# Tuning an antibody against Listeria glycerol-3-phosphate dehydrogenase

A phenylalanine at the end of a helix was the most distinctive residue of this site on Listeria glycerol-3-phosphate dehydrogenase, with both chains of the starting antibody Fv gathered around it. All structures and binding outcomes here were computed, and none was measured.

Target: MVQKNIDAFIEKKAKEGNNRFGWSLAEGRELAKRYGSNIDHVFTYAQEHKENGTSSLPNSLYAQLHYAIYQEAVIHPVDFLLRRTGYLLFDMPYLLEWKEEVIEDMNNLFQWDAQTKEQLIAELQTQIDDAREPADWH

Starting Fv: VH: QVQLVQSGAEVQKPGASVKVSCKASGYSFTDYFINWVRQATGQGLEWMGWMYLEKGNKGYAQKFQGRVTLTRNTSISTAYMELTSLRSEDTAVYYCATTDLGPEGGFFYFFYWGQGTLVTVSS VL: DIQLTQSPSSLSASVGDSVTITCRASQGITFHLAWYQQRPGKVPEVLIYAADILESGVPSRFSGSGSGTDFTLTISSLQPEDVATYYCQKVFPMPGTFGQGTRLEIK

Backbone model:
Amino acid sequence: MVQKNIDAFIEKKAKEGNNRFGWSLAEGRELAKRYGSNIDHVFTYAQEHKENGTSSLPNSLYAQLHYAIYQEAVIHPVDFLLRRTGYLLFDMPYLLEWKEEVIEDMNNLFQWDAQTKEQLIAELQTQIDDAREPADWH
Amino acid sequence: QVQLVQSGAEVQKPGASVKVSCKASGYSFTDYFINWVRQATGQGLEWMGWMYLEKGNKGYAQKFQGRVTLTRNTSISTAYMELTSLRSEDTAVYYCATTDLGPEGGFFYFFYWGQGTLVTVSS
Amino acid sequence: DIQLTQSPSSLSASVGDSVTITCRASQGITFHLAWYQQRPGKVPEVLIYAADILESGVPSRFSGSGSGTDFTLTISSLQPEDVATYYCQKVFPMPGTFGQGTRLEIK
């Protein structure tokens, strides 16, 4: 059946992320699966962060955020955290840990006015509330 | 092909306000970031702020916070920049400029420019 | 905010010369730099984006290079129509700051 070239690719990229940026091997495997051959662009943004160090985001999250903004025209936090990465659906604890820093980094990148920032926070919070449980049913 | 056509020149007194319009034609108006840039006579280019036209998300240069307001009317494909509490140093040509958010995304350079609107502030 | 400093502020050169204009960012901006030409009485026009990519329709005598903090616009074989002011711009992150400009004249 299908040769495990995909598995070898995933391990190679996970080791690269670990060696260059200190990513865990588990996270590196997930990112290699998520981005495929585009992970080399994600590595470019990871290197940017390592060299210029202006954001408090984890290196891998910074790299994914910049990839999404620049390569995929993402401009809303919910688009990044739900549509591009899936953290809202598949790793809510990680999202909750970092959502404020993602918002702040995007705000610094886009210079949102106060109304825009409040609107985008509320948009994300609505999706968080909808995903956590249907306890709102009456 | 995108074309940006701005409203005509304005003369205002100090303390007044001005609202410059920028009408887009060609592609879908809502797929663009509109940027506003000004240039005083014999001076360089100065970025004022941006707006994502689909959702109305916007941001301003710190220098203009509290004096500039960006709005749009999507039904007539028009963006607006309003500057209040005018001073003589606000005398400048005001440009709207935009970037296509094509599939390659994310470079944010200004390919399409309006023709410019001269705003003169004099007593 | 990140500032851009262009050098020189003005220059004069002859048709056929090769000229170089530099732009230095106060902090690293990787490749998020564009170059614009503004001819007298005209609106600005983009020449180069992403530091080194030539916009479609721009003559090949224009080229850009650099990354990080130090960027260069080069005009080889200068032509009379190249009389203009040239601006670099940090296009991202916001604000979209411009350099102060470099005025080019032909002798």

Numbering runs sequentially along each chain and follows no antibody scheme. That phenylalanine was target F110, flanked by the nonpolar I69, I75 and L109, with Y70 nearby and a loop running from Q111 to D113. Each mutant was built on the best design so far and compared with it.

## Heavy-chain G106Q

Heavy-chain G106, in CDR-H3, had no lasting contact with the target. Variant G106Q showed essentially no change in predicted affinity. The glutamine found no steady partner either, so the extra polar side chain apparently had little to do. The starting design stayed.

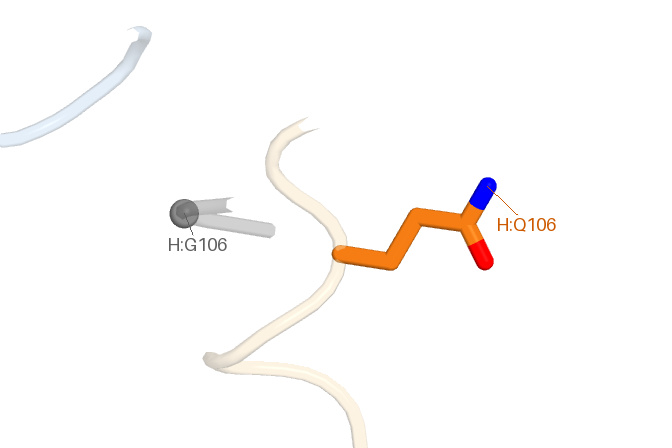
Heavy-chain G106Q, with the old binder overlaid on the new pose and no target residue near enough to draw; close-ups show old side chains in gray, new ones in orange and target residues in blue. Here and below, any dashes link polar atoms that lie close in one sampled model; the text follows the consensus of the predictions, so the two can differ.

## Light-chain F92P

Light-chain F92, in CDR-L3, lay against target I69, L109 and F110. For the F92P variant, the interface was predicted to bind far worse, and the swap was dropped. No reliable pose emerged. Proline probably could not cover the nonpolar patch as the aromatic ring had, and it also constrains the backbone.

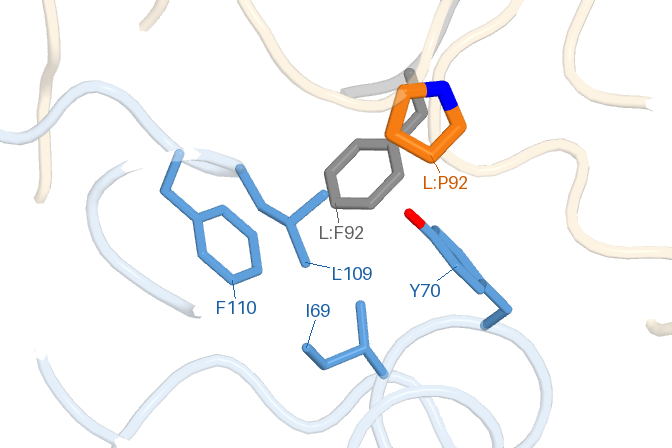
Light-chain F92P beside target I69, Y70, L109 and F110.

## Heavy-chain G106S + light-chain F92P

This mutant paired a serine at the non-contacting heavy-chain G106 with the same replacement of the light-chain F92 ring. Against the best design so far, it was predicted to be weaker. Its placement was uncertain, and it was set aside. F92P had been damaging alone and was the likely cause, though the contacts did not explain why the loss was milder here.

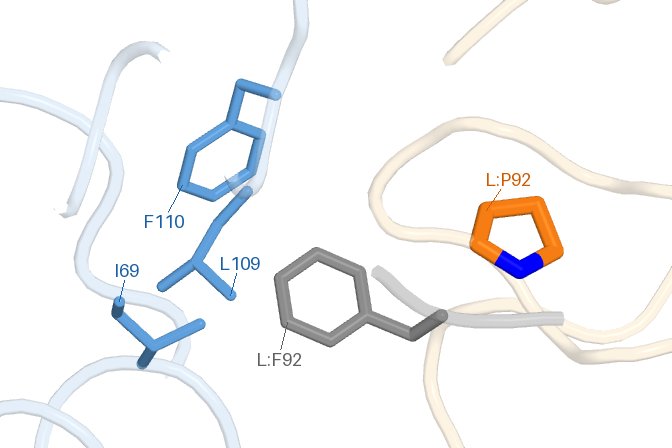
Light-chain F92P overlaid on the earlier design's pose, with target I69, L109 and F110.

## Heavy-chain G59S + light-chain P93M

Heavy-chain G59, in CDR-H2, grazed target Q111, W112 and D113, while light-chain P93 rested on L109. With G59S + P93M, predicted affinity fell sharply, and neither swap was kept. The complex could not be placed with confidence. Serine may have crowded the target loop, or losing proline may have loosened CDR-L3.

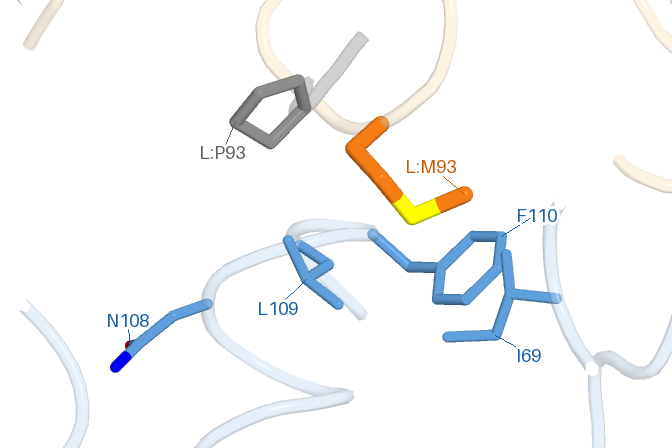
Light-chain P93M overlaid on the earlier design's pose, near target I69, N108, L109 and F110.

## Light-chain H32N + F92V

Light-chain H32, in CDR-L1, leaned on target Y70, and F92 covered I69, L109 and F110. Variant H32N + F92V showed a large loss in predicted affinity and was discarded. It had no dependable pose. Both swaps traded a ring for something smaller, and valine, although hydrophobic, may have been too short for the patch.

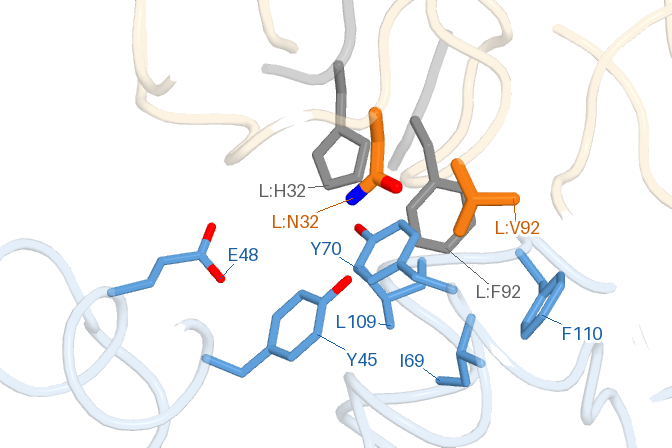
Light-chain F92V + H32N with target Y45, E48, I69, Y70, L109 and F110.

## Heavy-chain Y52F + light-chain P93I

Heavy-chain Y52 contacted target I75, and light-chain P93 contacted L109. For this pair, the modelled interface bound much worse, so the starting design remained. The pose was unreliable. Y52F removed only a hydroxyl, which made the loss of proline's backbone restraint the more natural suspect, but neither swap was tested alone.

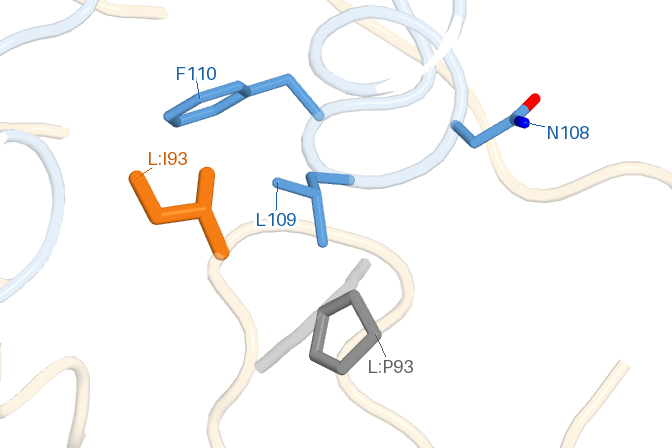
Light-chain P93I overlaid on the earlier design's pose, with target N108, L109 and F110.

## Heavy-chain G59R + light-chain P93T

These swaps revisited heavy-chain G59, which skimmed the target's Q111 to D113 loop, and light-chain P93, on L109. Compared with the best design so far, the mutant was predicted to be far weaker and was not kept. No trustworthy pose came out. Arginine might complement target D113 in charge, but it needs much more room than glycine. Losing the proline was an equally plausible cause.

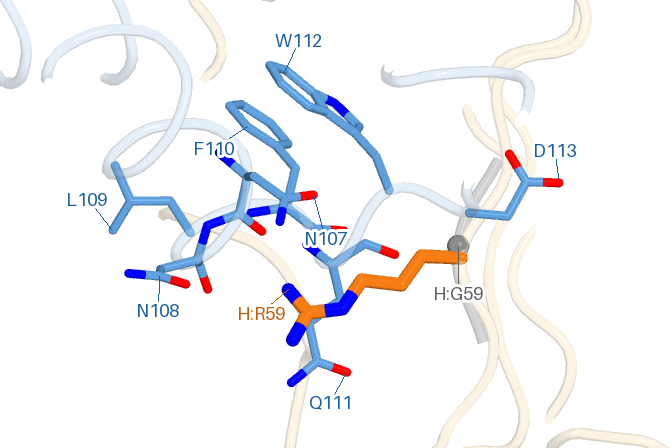
Heavy-chain G59R overlaid on the earlier design's pose, beside target N107 through D113.

## Heavy-chain W50L + light-chain F92D

Heavy-chain W50 packed against target F110 and W112 and hydrogen-bonded to the F110 backbone. Light-chain F92 met F110 too, along with I69 and L109. Predicted affinity for W50L + F92D was greatly diminished, and the pair was dropped. Its binding mode was unresolved. Leucine lacks tryptophan's hydrogen-bond donor, and aspartate brings charge to a greasy patch, so either could have hurt.

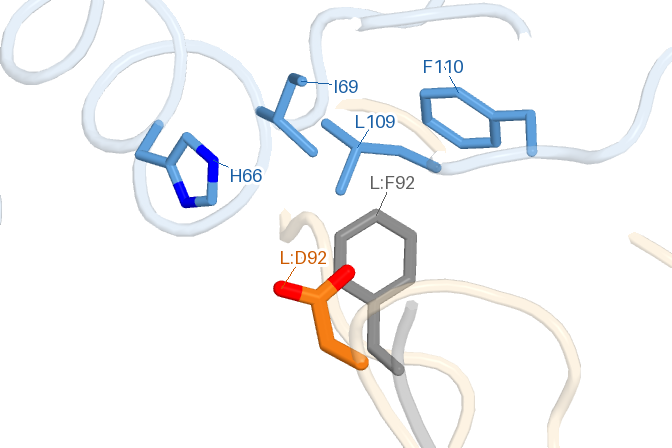
Light-chain F92D overlaid on the earlier design's pose, with target H66, I69, L109 and F110.

## Heavy-chain E104D + G105I

In CDR-H3, heavy-chain E104 brushed target Q71 and G105 brushed Y70. Variant E104D + G105I left predicted affinity about where it was. D104 just reached target Y70, I105 grazed Y70 and Q71, and light-chain H32 gained a hydrogen bond to Y70. These contacts were perhaps too peripheral to matter, and the swaps were not carried forward.

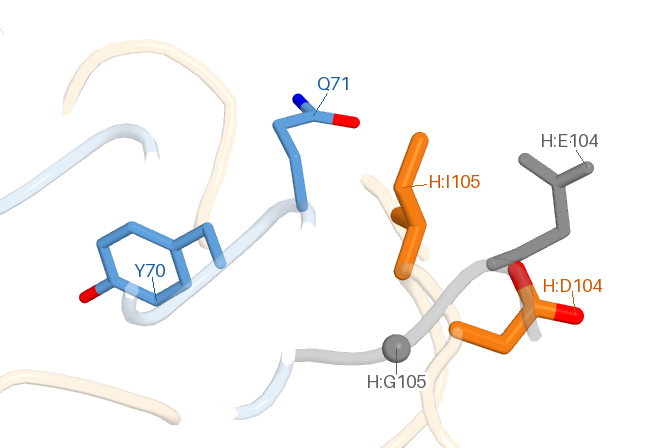
Heavy-chain G105I + E104D next to target Y70 and Q71.

## Heavy-chain G106L + light-chain M94V

Heavy-chain G106 had no steady partner. Light-chain M94 lay across target L109, F110 and Q111, with a backbone-to-backbone hydrogen bond to L109. For G106L + M94V, the interface was predicted to bind far worse, and both were discarded. The pose was uncertain. Since position 106 had tolerated glutamine, suspicion leaned toward the short, beta-branched valine, though leucine was not cleared.

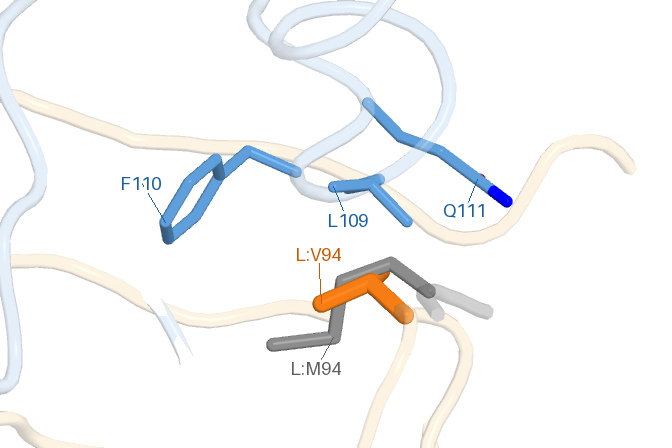
Light-chain M94V with target L109, F110 and Q111.

## Heavy-chain K58N + F107W

Heavy-chain K58 packed against target D113, formed a salt bridge and a backbone hydrogen bond with it, and also hydrogen-bonded to Q115 and T116. Heavy-chain F107 only grazed Y70. Next to the best design so far, this mutant was expected to be much weaker and was not adopted. It lacked a convincing pose. Neutral asparagine cannot keep the salt bridge, which was a likely cost, although the bulkier tryptophan may have contributed.

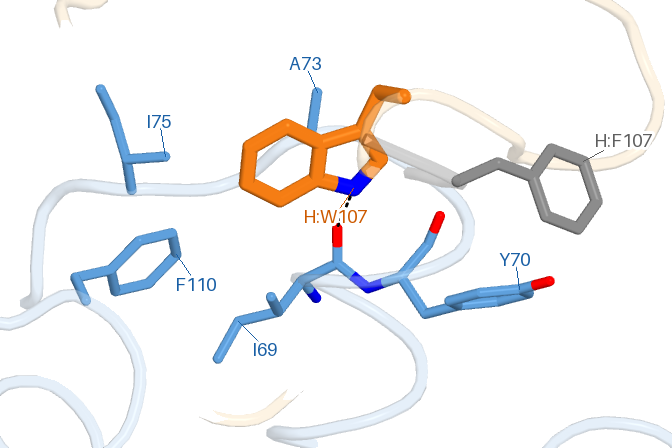
Heavy-chain F107W among target I69, Y70, A73, I75 and F110.

## Heavy-chain N57Y

Heavy-chain N57, in CDR-H2, hydrogen-bonded to target H76 and touched T116. With N57Y, predicted affinity improved, making this the best design so far. The tyrosine lay against target I75, H76, T116, Q119 and L120 and hydrogen-bonded to E123. Its ring apparently bridged the loop and helix while its hydroxyl reached the acid. That seemed to outweigh losing the H76 hydrogen bond and the packing of heavy-chain K55 on H76 and F108 on Y70.

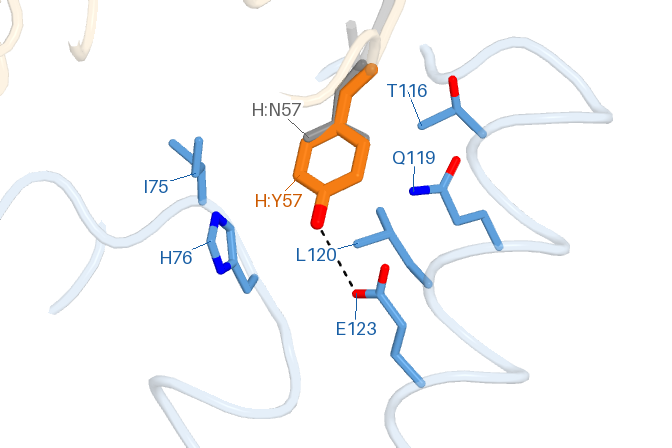
Heavy-chain N57Y with target I75, H76, T116, Q119, L120 and E123.

## Light-chain T30I + M94F

In the N57Y design, light-chain T30 barely reached target E48. Light-chain M94 covered L109, F110 and Q111, with backbone hydrogen bonds to L109 and Q111. Variant T30I + M94F gained predicted affinity and became the best design so far.

I30 packed against target Y45 and E48. F94 kept the L109 backbone bond and the packing on F110 and Q111, but gave up the L109 packing and the Q111 bond. Heavy-chain Y57 also gained a hydrogen bond to H76. Added nonpolar surface at either position could explain the gain.

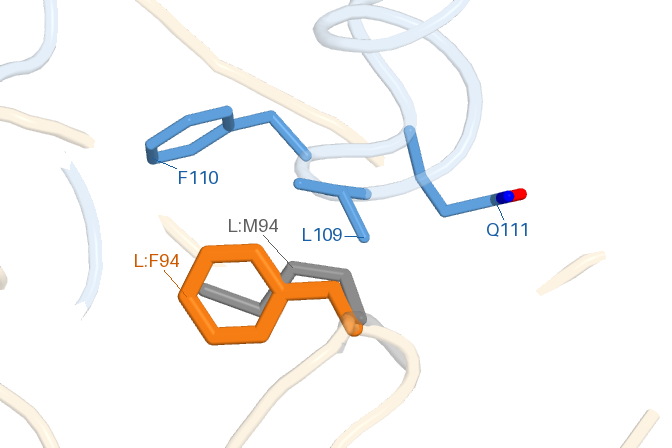
Light-chain M94F against target L109, F110 and Q111.

## Heavy-chain F33L + L101V

Heavy-chain F33, in CDR-H1, rested on target I75, while L101, in CDR-H3, had no consistent contact. For F33L + L101V, the interface was predicted to bind better, and both swaps were kept.

L33 only brushed target I75, but V101 now packed against A73 and I75. Heavy-chain F107 settled onto Y70 with a backbone-to-backbone hydrogen bond, and K55 gained a backbone bond to Q119, while Y57 lost its bond to H76. Two smaller side chains may have let CDR-H3 sit closer, though their separate effects were unknown.

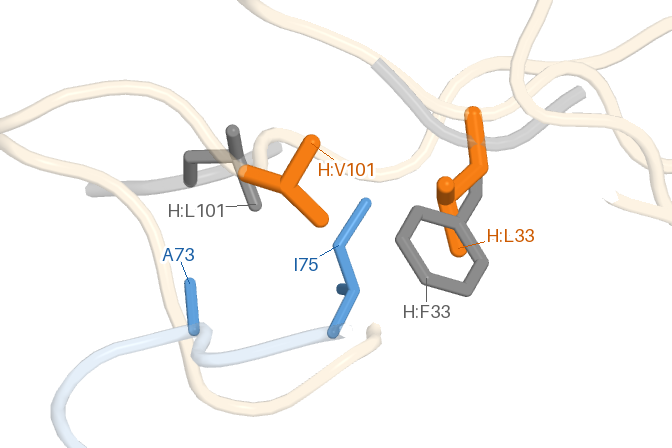
Heavy-chain L101V + F33L, with the old binder overlaid on the new pose, beside target A73 and I75.

## The resulting design

The overall best carried heavy-chain F33L + N57Y + L101V and light-chain T30I + M94F. It had a confidently modelled interface and was predicted to bind far better than the start.

Final Fv: VH: QVQLVQSGAEVQKPGASVKVSCKASGYSFTDYLINWVRQATGQGLEWMGWMYLEKGYKGYAQKFQGRVTLTRNTSISTAYMELTSLRSEDTAVYYCATTDVGPEGGFFYFFYWGQGTLVTVSS VL: DIQLTQSPSSLSASVGDSVTITCRASQGIIFHLAWYQQRPGKVPEVLIYAADILESGVPSRFSGSGSGTDFTLTISSLQPEDVATYYCQKVFPFPGTFGQGTRLEIK

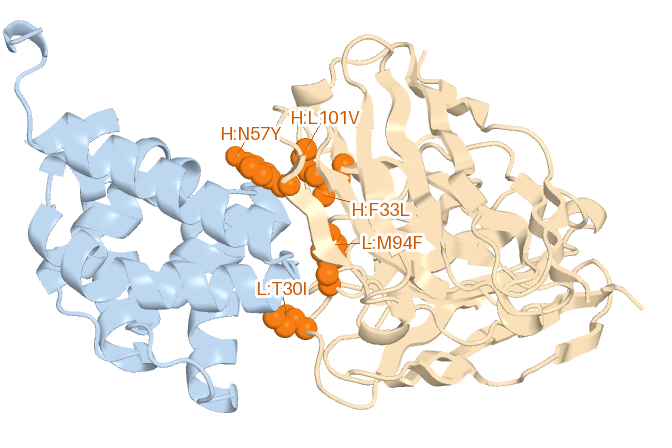
The whole final complex, with the target in pale blue, the binder in pale orange and side chains that differ from the start as orange spheres.

## What this target wants

The predictions favor aromatic cover around target F110, supplied by heavy-chain W50 and F108 and light-chain F92 and F94. They also favor a lysine at heavy-chain 58 facing target D113 and a tyrosine at heavy-chain 57 reaching E123, the only swap predicted to help when tested alone. Aliphatic side chains suited heavy-chain 101, against target A73 and I75, and light-chain 30, against Y45 and E48, although each arrived with a partner swap. Heavy-chain 104 to 106 looked tolerant of some changes but offered no predicted gain.

The clearest thing to avoid is losing the light-chain F92 ring, since every mutant without it was predicted to be weaker. Replacing light-chain P93 or heavy-chain G59, or shrinking heavy-chain W50, heavy-chain K58 or light-chain M94, also looked risky, though that evidence came only from paired swaps.